Researcher: The target is a C-type lectin domain-containing protein from the snail Biomphalaria glabrata: MKYIQLQLIFLSLEILYLGGQRVNLQIKCRKFGYEMQTLRSATKCLSWNRDNVTFTEAKEHCEANGGFLATFKTEDEVALATTSKIWHFWVGLDDMQSQGMYRWHDDGTIAQNVKDIFKFQDMTRRPISADCASFMPSFSSHILTFCDTKAGFVCEIRAAS

The starting minibinder is: MNKRREYMEWLIENMLSFLLEKGKVKSEERKEEIKKELLDYVDKNGDEAAEPFLKEFFRRVAQ

Folding the sequences together gives this model.
Amino acid sequence: MKYIQLQLIFLSLEILYLGGQRVNLQIKCRKFGYEMQTLRSATKCLSWNRDNVTFTEAKEHCEANGGFLATFKTEDEVALATTSKIWHFWVGLDDMQSQGMYRWHDDGTIAQNVKDIFKFQDMTRRPISADCASFMPSFSSHILTFCDTKAGFVCEIRAAS
Amino acid sequence: MNKRREYMEWLIENMLSFLLEKGKVKSEERKEEIKKELLDYVDKNGDEAAEPFLKEFFRRVAQ
């Protein structure tokens, strides 16, 4: 049947295209020495850094490598961050541009449901100078942190969007 | 003026309240005792130097 053969050819081309995208991400990850993690919601390419630096130093380091401070938005992403051996590390979320509006570094979007992100912190009484997000695996949560604090950090790179 | 000291107190209160909810701190009275001790440590050693020690303390207690 001609239609069945065309459908199989089209499916084969889609499989080759998707396989090429995954291989390209894997090559890019390996080139930068990053760790590839496949989650239900996304595939992430991460670099875990133990060097204690300020938020701005961490951000600049990640950007110099063609990436950004890693983001952990979903439950499976937060679970991944919770497995880290780095006890406290910077992530790509801050409200430096506009107080109370926390912006993700990967896509520039404003975080929704802030109290679900900073699970145990009283965000209604936060000090105005704690503008940067870090993560503590022991609490399985983002931590609103003073941006001059020295902490580890995680860089992320993504497949082409 | 001391925005970092204000932050440290807010952080300590939030972390201790979380640990109280999880049963890692046994009572509100015990929470307030620990809070006083941690704030005394902050005042003795300075805000910036104290923060990594406090976060390491909370990491150990949360286990």

Where do they meet?

Modeller: Binder helix 1 lies along the target's Phe120 to Ala130 stretch and against its Leu144 to Phe146. Helix 3 faces target Trp87, His88 and Thr149, and both helices reach Met136 and Phe139. Residues I number 87 or higher are the target's, and lower ones are the binder's. All structures and outcomes here are computed, without any laboratory measurement.

Researcher: Does Asn14→Asp + Phe18→Ala + Arg59→Ile weaken binding?

Modeller: Yes, it is predicted to, and no reliable pose emerges. Originally, Asn14 hydrogen-bonds to the target's Asp122 backbone, Phe18 rests on Phe120 and Phe139, and Arg59 lies against Trp87. Removing the ring at 18 could be costly, but the changes can't be separated. The starting design remains the current lead.

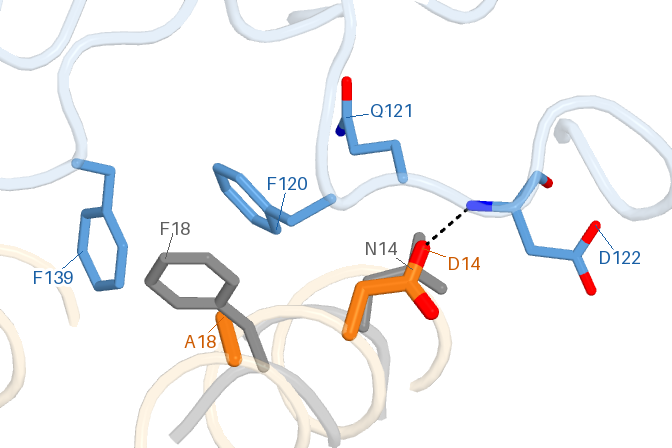
Asn14→Asp and Phe18→Ala near target Phe120, Gln121, Asp122 and Phe139, with old side chains gray, new ones orange and target residues blue. Only one of the repeated predictions is pictured each time, with dashes for its possible hydrogen bonds; the text follows the consensus of the predictions, so the two can differ.

Researcher: Is the effect of Lys3→Thr positive, negative or null?

Modeller: Null, by prediction, so it isn't kept. Lys3 in helix 1 leans on target Ser129, while threonine only grazes the area, suggesting that contact matters little.

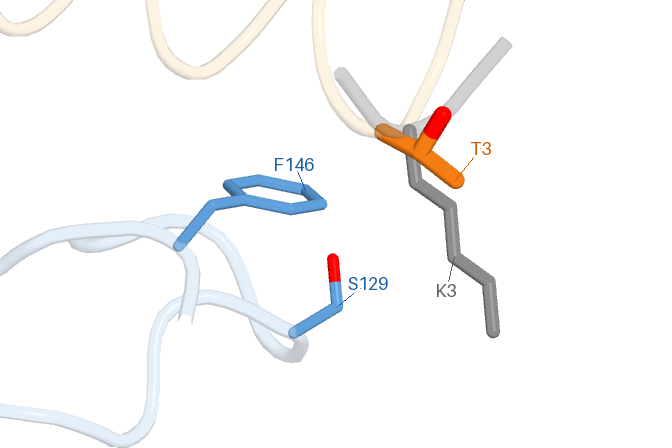
Lys3→Thr with target Ser129 and Phe146.

Researcher: Is Arg4→Ile + Pro52→Ser bad news?

Modeller: Yes, predicted binding suffers, and the pair is dropped. Arg4 lies against target Phe146, whereas Pro52 in helix 3 only brushes Trp87. The variant's placement is uncertain, and either change could be responsible.

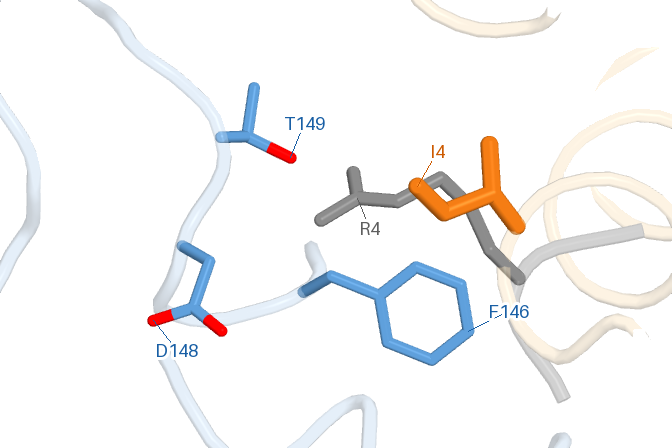
Arg4→Ile with target Phe146, Asp148 and Thr149.

Researcher: Would Pro52→Glu beat the current lead?

Modeller: Probably not; they're predicted to be even, so the lead stays. Glutamate makes no lasting target contact, and proline's light touch on Trp87 seems dispensable.

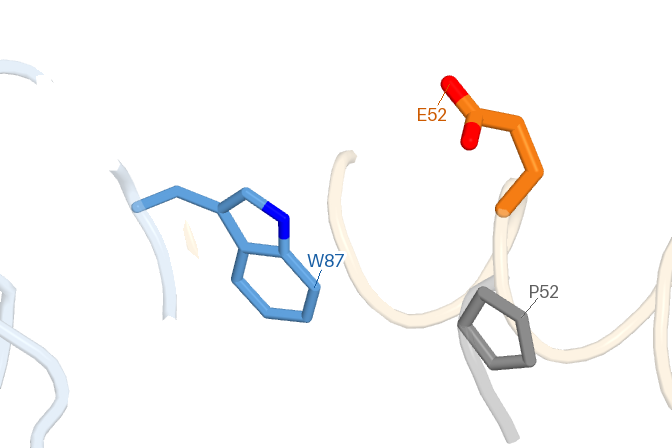
Pro52→Glu with target Trp87.

Researcher: Does Trp10→Phe + Asn14→Thr make a weaker binder?

Modeller: No, predicted binding is about unchanged, and neither is kept. Phenylalanine still covers target Gln121, Arg126 and Pro127 and adds Arg125, but loses tryptophan's Leu144 contact. Both positions give up hydrogen bonds to the Asp122 backbone, with Thr14 bonding to Gln121 instead. The pose shifts, so new contacts may offset the losses.

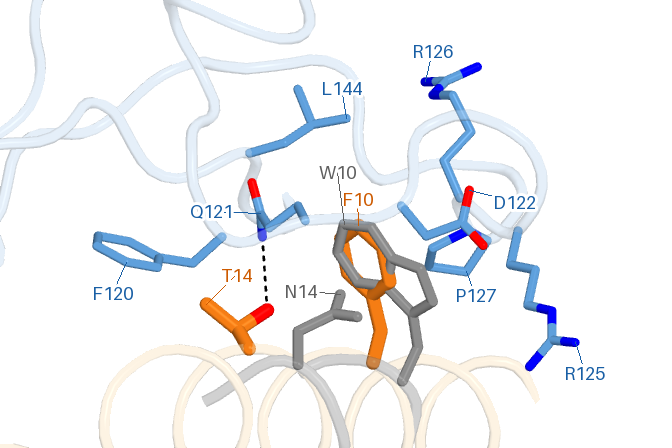
Trp10→Phe and Asn14→Thr with target Gln121, Asp122, Arg126 and Pro127.

Researcher: What effect does Glu51→Asp + Lys55→Ser have?

Modeller: Essentially none in the prediction, so the lead stands. These shorter helix 3 side chains lose the hydrogen bonds from Glu51 to target Thr149 and from Lys55 to His88, though Ser55 still meets Trp87. Neither bond appears essential.

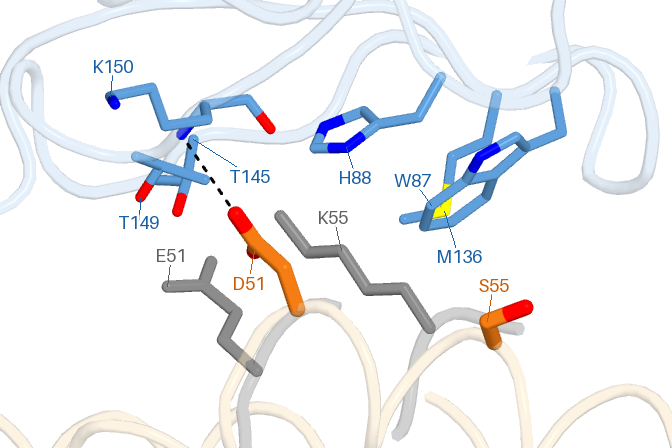
Glu51→Asp and Lys55→Ser with target Trp87, His88 and Thr149.

Researcher: Does Asn14→Leu hurt?

Modeller: Yes, modelled binding falls, with no dependable pose, and it is discarded. Leucine's side chain cannot hydrogen-bond to the target's Asp122 backbone as asparagine's does. Since threonine was tolerated alongside Phe10, I infer this spot prefers a small polar residue.

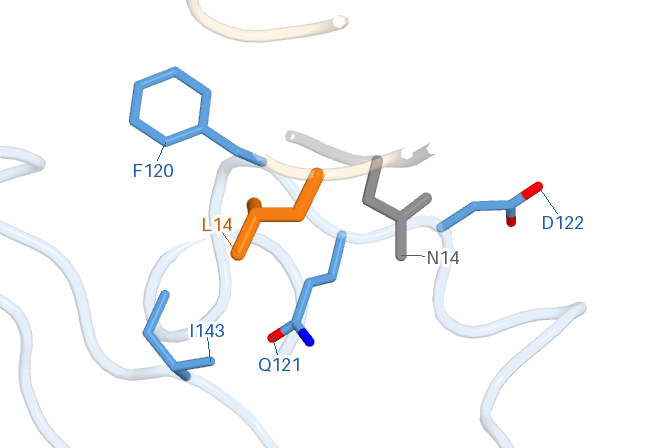
Asn14→Leu with target Phe120, Gln121 and Asp122.

Researcher: If built, would Arg4→Glu + Phe18→Trp outdo the current lead?

Modeller: Probably not; it is predicted to fall short and is set aside. No trustworthy pose forms. Glutamate might be repelled by target Asp148, near Arg4's partner Phe146, or tryptophan might crowd Phe120 and Phe139.

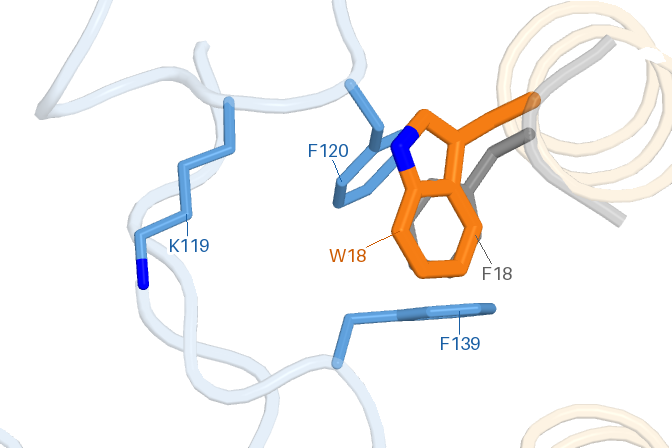
Phe18→Trp with target Lys119, Phe120 and Phe139.

Researcher: Does Glu6→Gln weaken binding?

Modeller: No, predicted binding holds level, and Glu6 stays. This helix 1 residue only skims target Pro127, and uncharged glutamine has no regular partner.

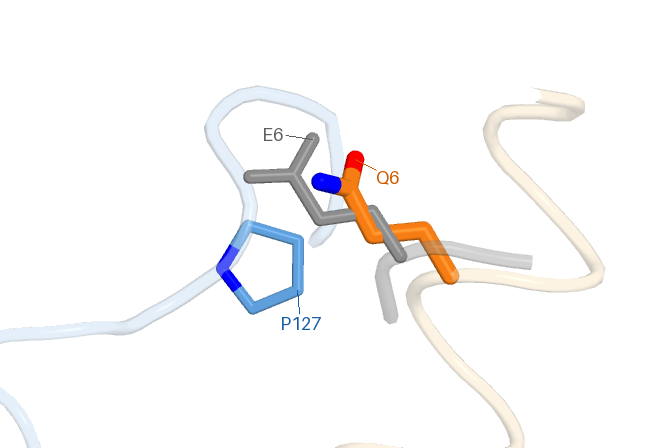
Glu6→Gln with target Pro127.

Researcher: Is Met15→Glu positive, negative or null?

Modeller: Negative for predicted affinity, so Met15 stays. It nestles among target Phe120, Met136 and Phe139, and the variant has no convincing pose. Burying a charge in that hydrophobic patch is probably too costly.

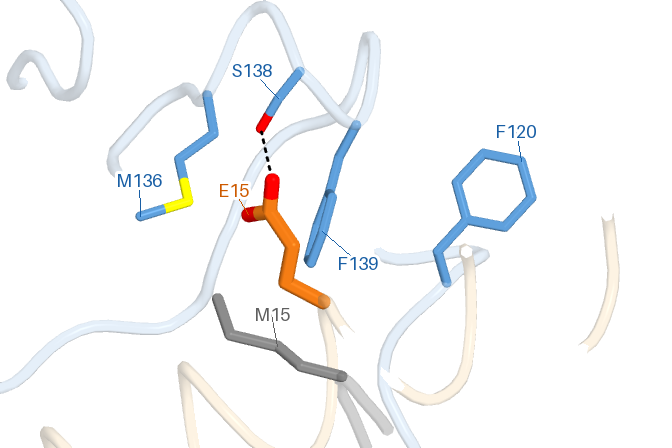
Met15→Glu with target Phe120, Met136 and Phe139.

Researcher: Is Glu6→Val bad news?

Modeller: No, the prediction is neutral, and the lead is unchanged. Like glutamine, valine gives up the faint touch on target Pro127 at no apparent cost.

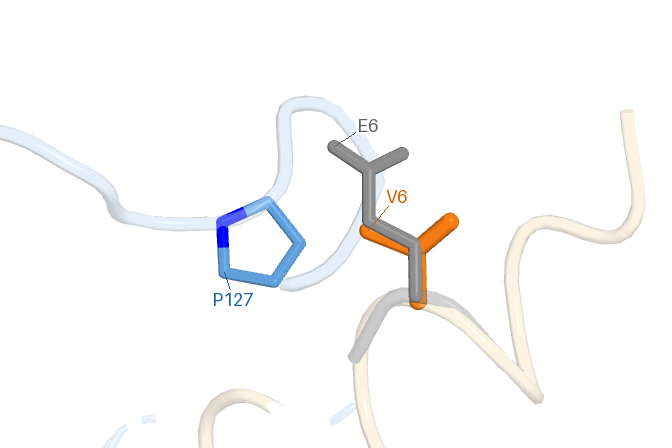
Glu6→Val with target Pro127.

Researcher: Would Trp10→Tyr beat the current lead?

Modeller: Most likely, yes: predicted binding improves, and it becomes the current lead. Tyrosine keeps the packing on target Arg126 and Pro127 and the hydrogen bond to Asp122's backbone, and now packs on Asp122 instead of Gln121 and Leu144. A smaller ring that still donates a hydrogen bond, as phenylalanine cannot, may fit this loop better.

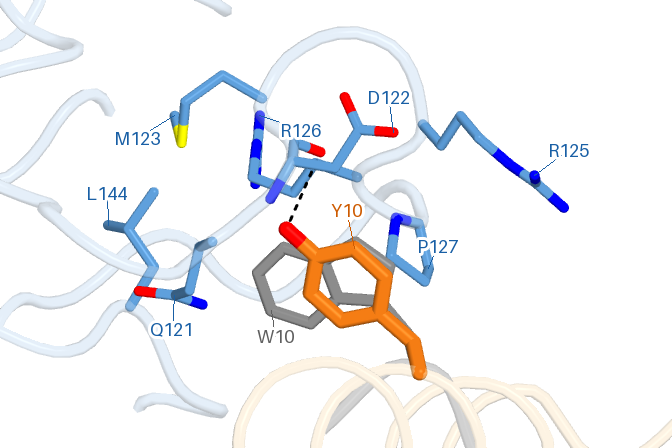
Trp10→Tyr with target Asp122, Arg126 and Pro127.

Researcher: Does Glu6→Leu make a weaker binder?

Modeller: Yes, far weaker by prediction, so it is dropped. No credible pose remains. Glutamate's slight contact with target Pro127 doesn't explain this, especially as glutamine and valine were tolerated before Tyr10 came in.

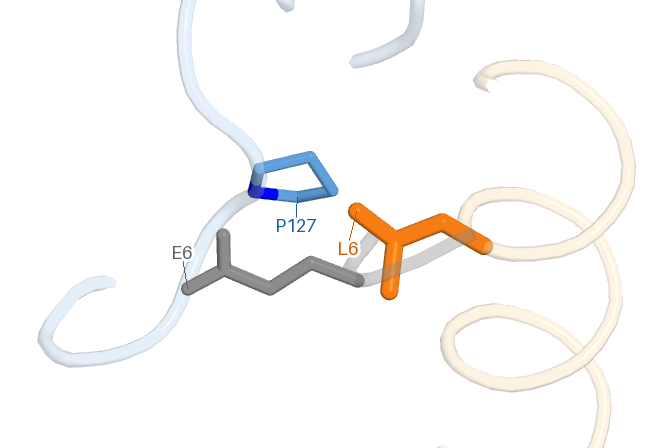
Glu6→Leu with target Pro127.

Researcher: Which way does Ala62→Arg move affinity?

Modeller: Strongly upward in the prediction, and it joins the current lead. Yet alanine, at the end of helix 3, touches target Ser138 and Phe139, while arginine holds no steady contact. Elsewhere, Leu11 gains Phe120, Tyr10 gains Gln121 and Ala49's backbone bonds to His88, while Glu51's bond to Thr149 goes. The benefit may be indirect; arginine's own contacts don't account for it.

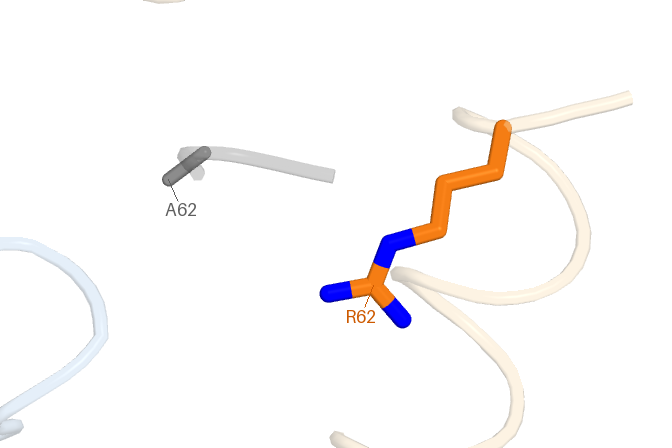
Ala62→Arg, with the old binder laid onto the new pose and no target residue close enough to draw.

Researcher: Is Asn14→Asp + Ala49→Phe bad for binding?

Modeller: No, predicted binding rises, and both carry forward. Asp14 retains asparagine's contacts and adds a salt bridge to target Arg125. Phe49, in the loop before helix 3, trades a backbone hydrogen bond to His88 for packing on His88, Met136 and Ile143. Either could help. Asp14 also featured in the first round's loss, so its companions or the surrounding design evidently matter.

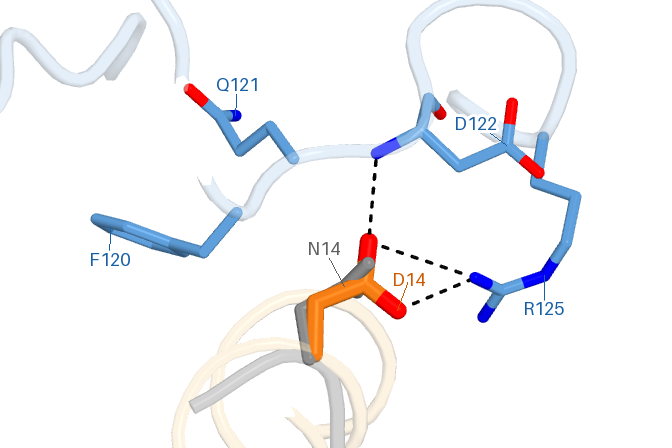
Asn14→Asp with target Phe120, Gln121, Asp122 and Arg125.

Researcher: Would Pro52→Ala + Leu54→Tyr outperform the current lead?

Modeller: Probably not; predictions put them even, so neither is adopted. Position 52 has no stable contact either way. In helix 3, Tyr54 keeps leucine's packing on target Trp87 and Met136 and swaps His88 for a hydrogen bond to Ser138. Met15 loses Met136, however, so gains and losses may cancel.

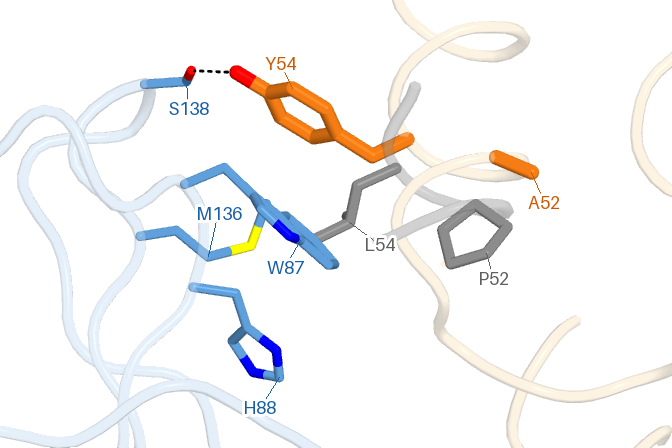
Pro52→Ala and Leu54→Tyr with target Trp87, His88, Met136 and Ser138.

Researcher: Does Phe18→Gln + Glu51→Leu + Phe58→Thr weaken binding?

Modeller: Yes, predicted binding drops sharply, and the lead stands. Gln18 keeps target Phe120 but loses Phe139. Leu51 packs on Trp87 without glutamate's hydrogen bond to it. Thr58 abandons the ring's contacts with Trp87, Ser138 and Phe139. Uncovering Phe139 from both helices is a plausible cause, though no change is isolated.

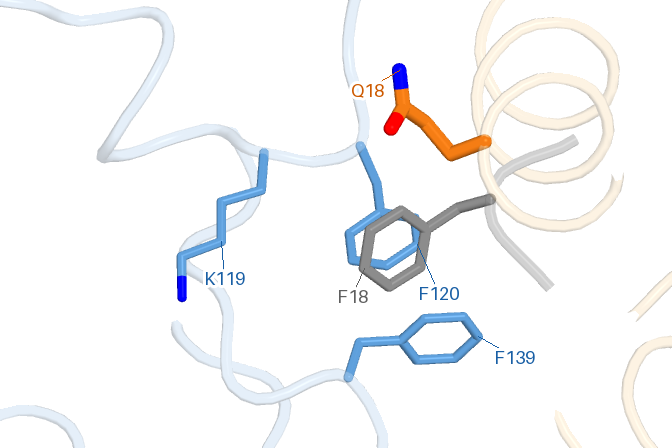
Phe18→Gln with target Lys119, Phe120 and Phe139.

Researcher: Is Tyr7→Phe + Glu51→Lys + Leu54→Tyr positive, negative or null?

Modeller: Positive, as predicted, and all are kept. Phe7 in helix 1 loses tyrosine's hydrogen bonds to target Gln121 and the Leu144 backbone, but sits against Pro127, Ala130, Thr145 and Phe146, a largely nonpolar surface. Lys51 packs on Trp87 without the hydrogen bond, and Tyr54 again bonds to Ser138. Tyr54 brought no gain alongside Ala52, which hints at the other changes without proving it.

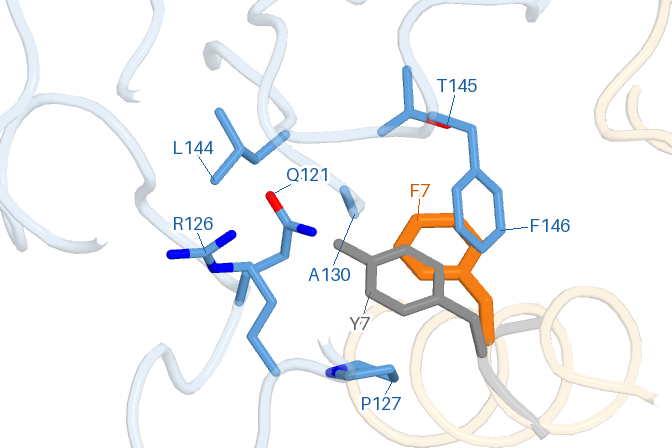
Tyr7→Phe with target Gln121, Pro127, Ala130, Leu144, Thr145 and Phe146.

Researcher: Which design is best overall?

Modeller: That one, with a confidently modelled interface and far better predicted binding than the start. It carries Tyr7→Phe + Trp10→Tyr + Asn14→Asp + Ala49→Phe + Glu51→Lys + Leu54→Tyr + Ala62→Arg: MNKRREFMEYLIEDMLSFLLEKGKVKSEERKEEIKKELLDYVDKNGDEFAKPFYKEFFRRVRQ

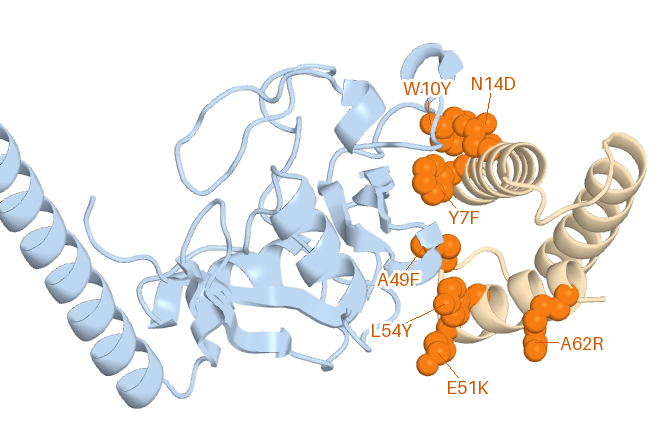
The whole final complex, with the target pale blue, the binder pale orange and side chains that differ from the start as orange spheres.

Researcher: What does this target want from a binder?

Modeller: The predictions favor hydrophobic cover over its Phe120 and Phe139, supplied by binder Leu11, Met15, Phe18, Leu19, Phe57 and Phe58. They favor aromatic rings at 7, against Pro127 and Phe146, and at 49 and 54, against Trp87 and Met136, although those changes came in combinations.

Around target Asp122, they favor tyrosine at 10 and a small polar residue at 14, where aspartate can pair with Arg125. Arg4, which ends up paired with Asp148, seems worth keeping, and Arg62 brings a large predicted gain for unclear reasons. Positions 3 and 52 look tolerant.

The predictions argue against glutamate at 15, leucine at 6 or 14 and, less certainly, replacing the phenylalanines at 18 and 58.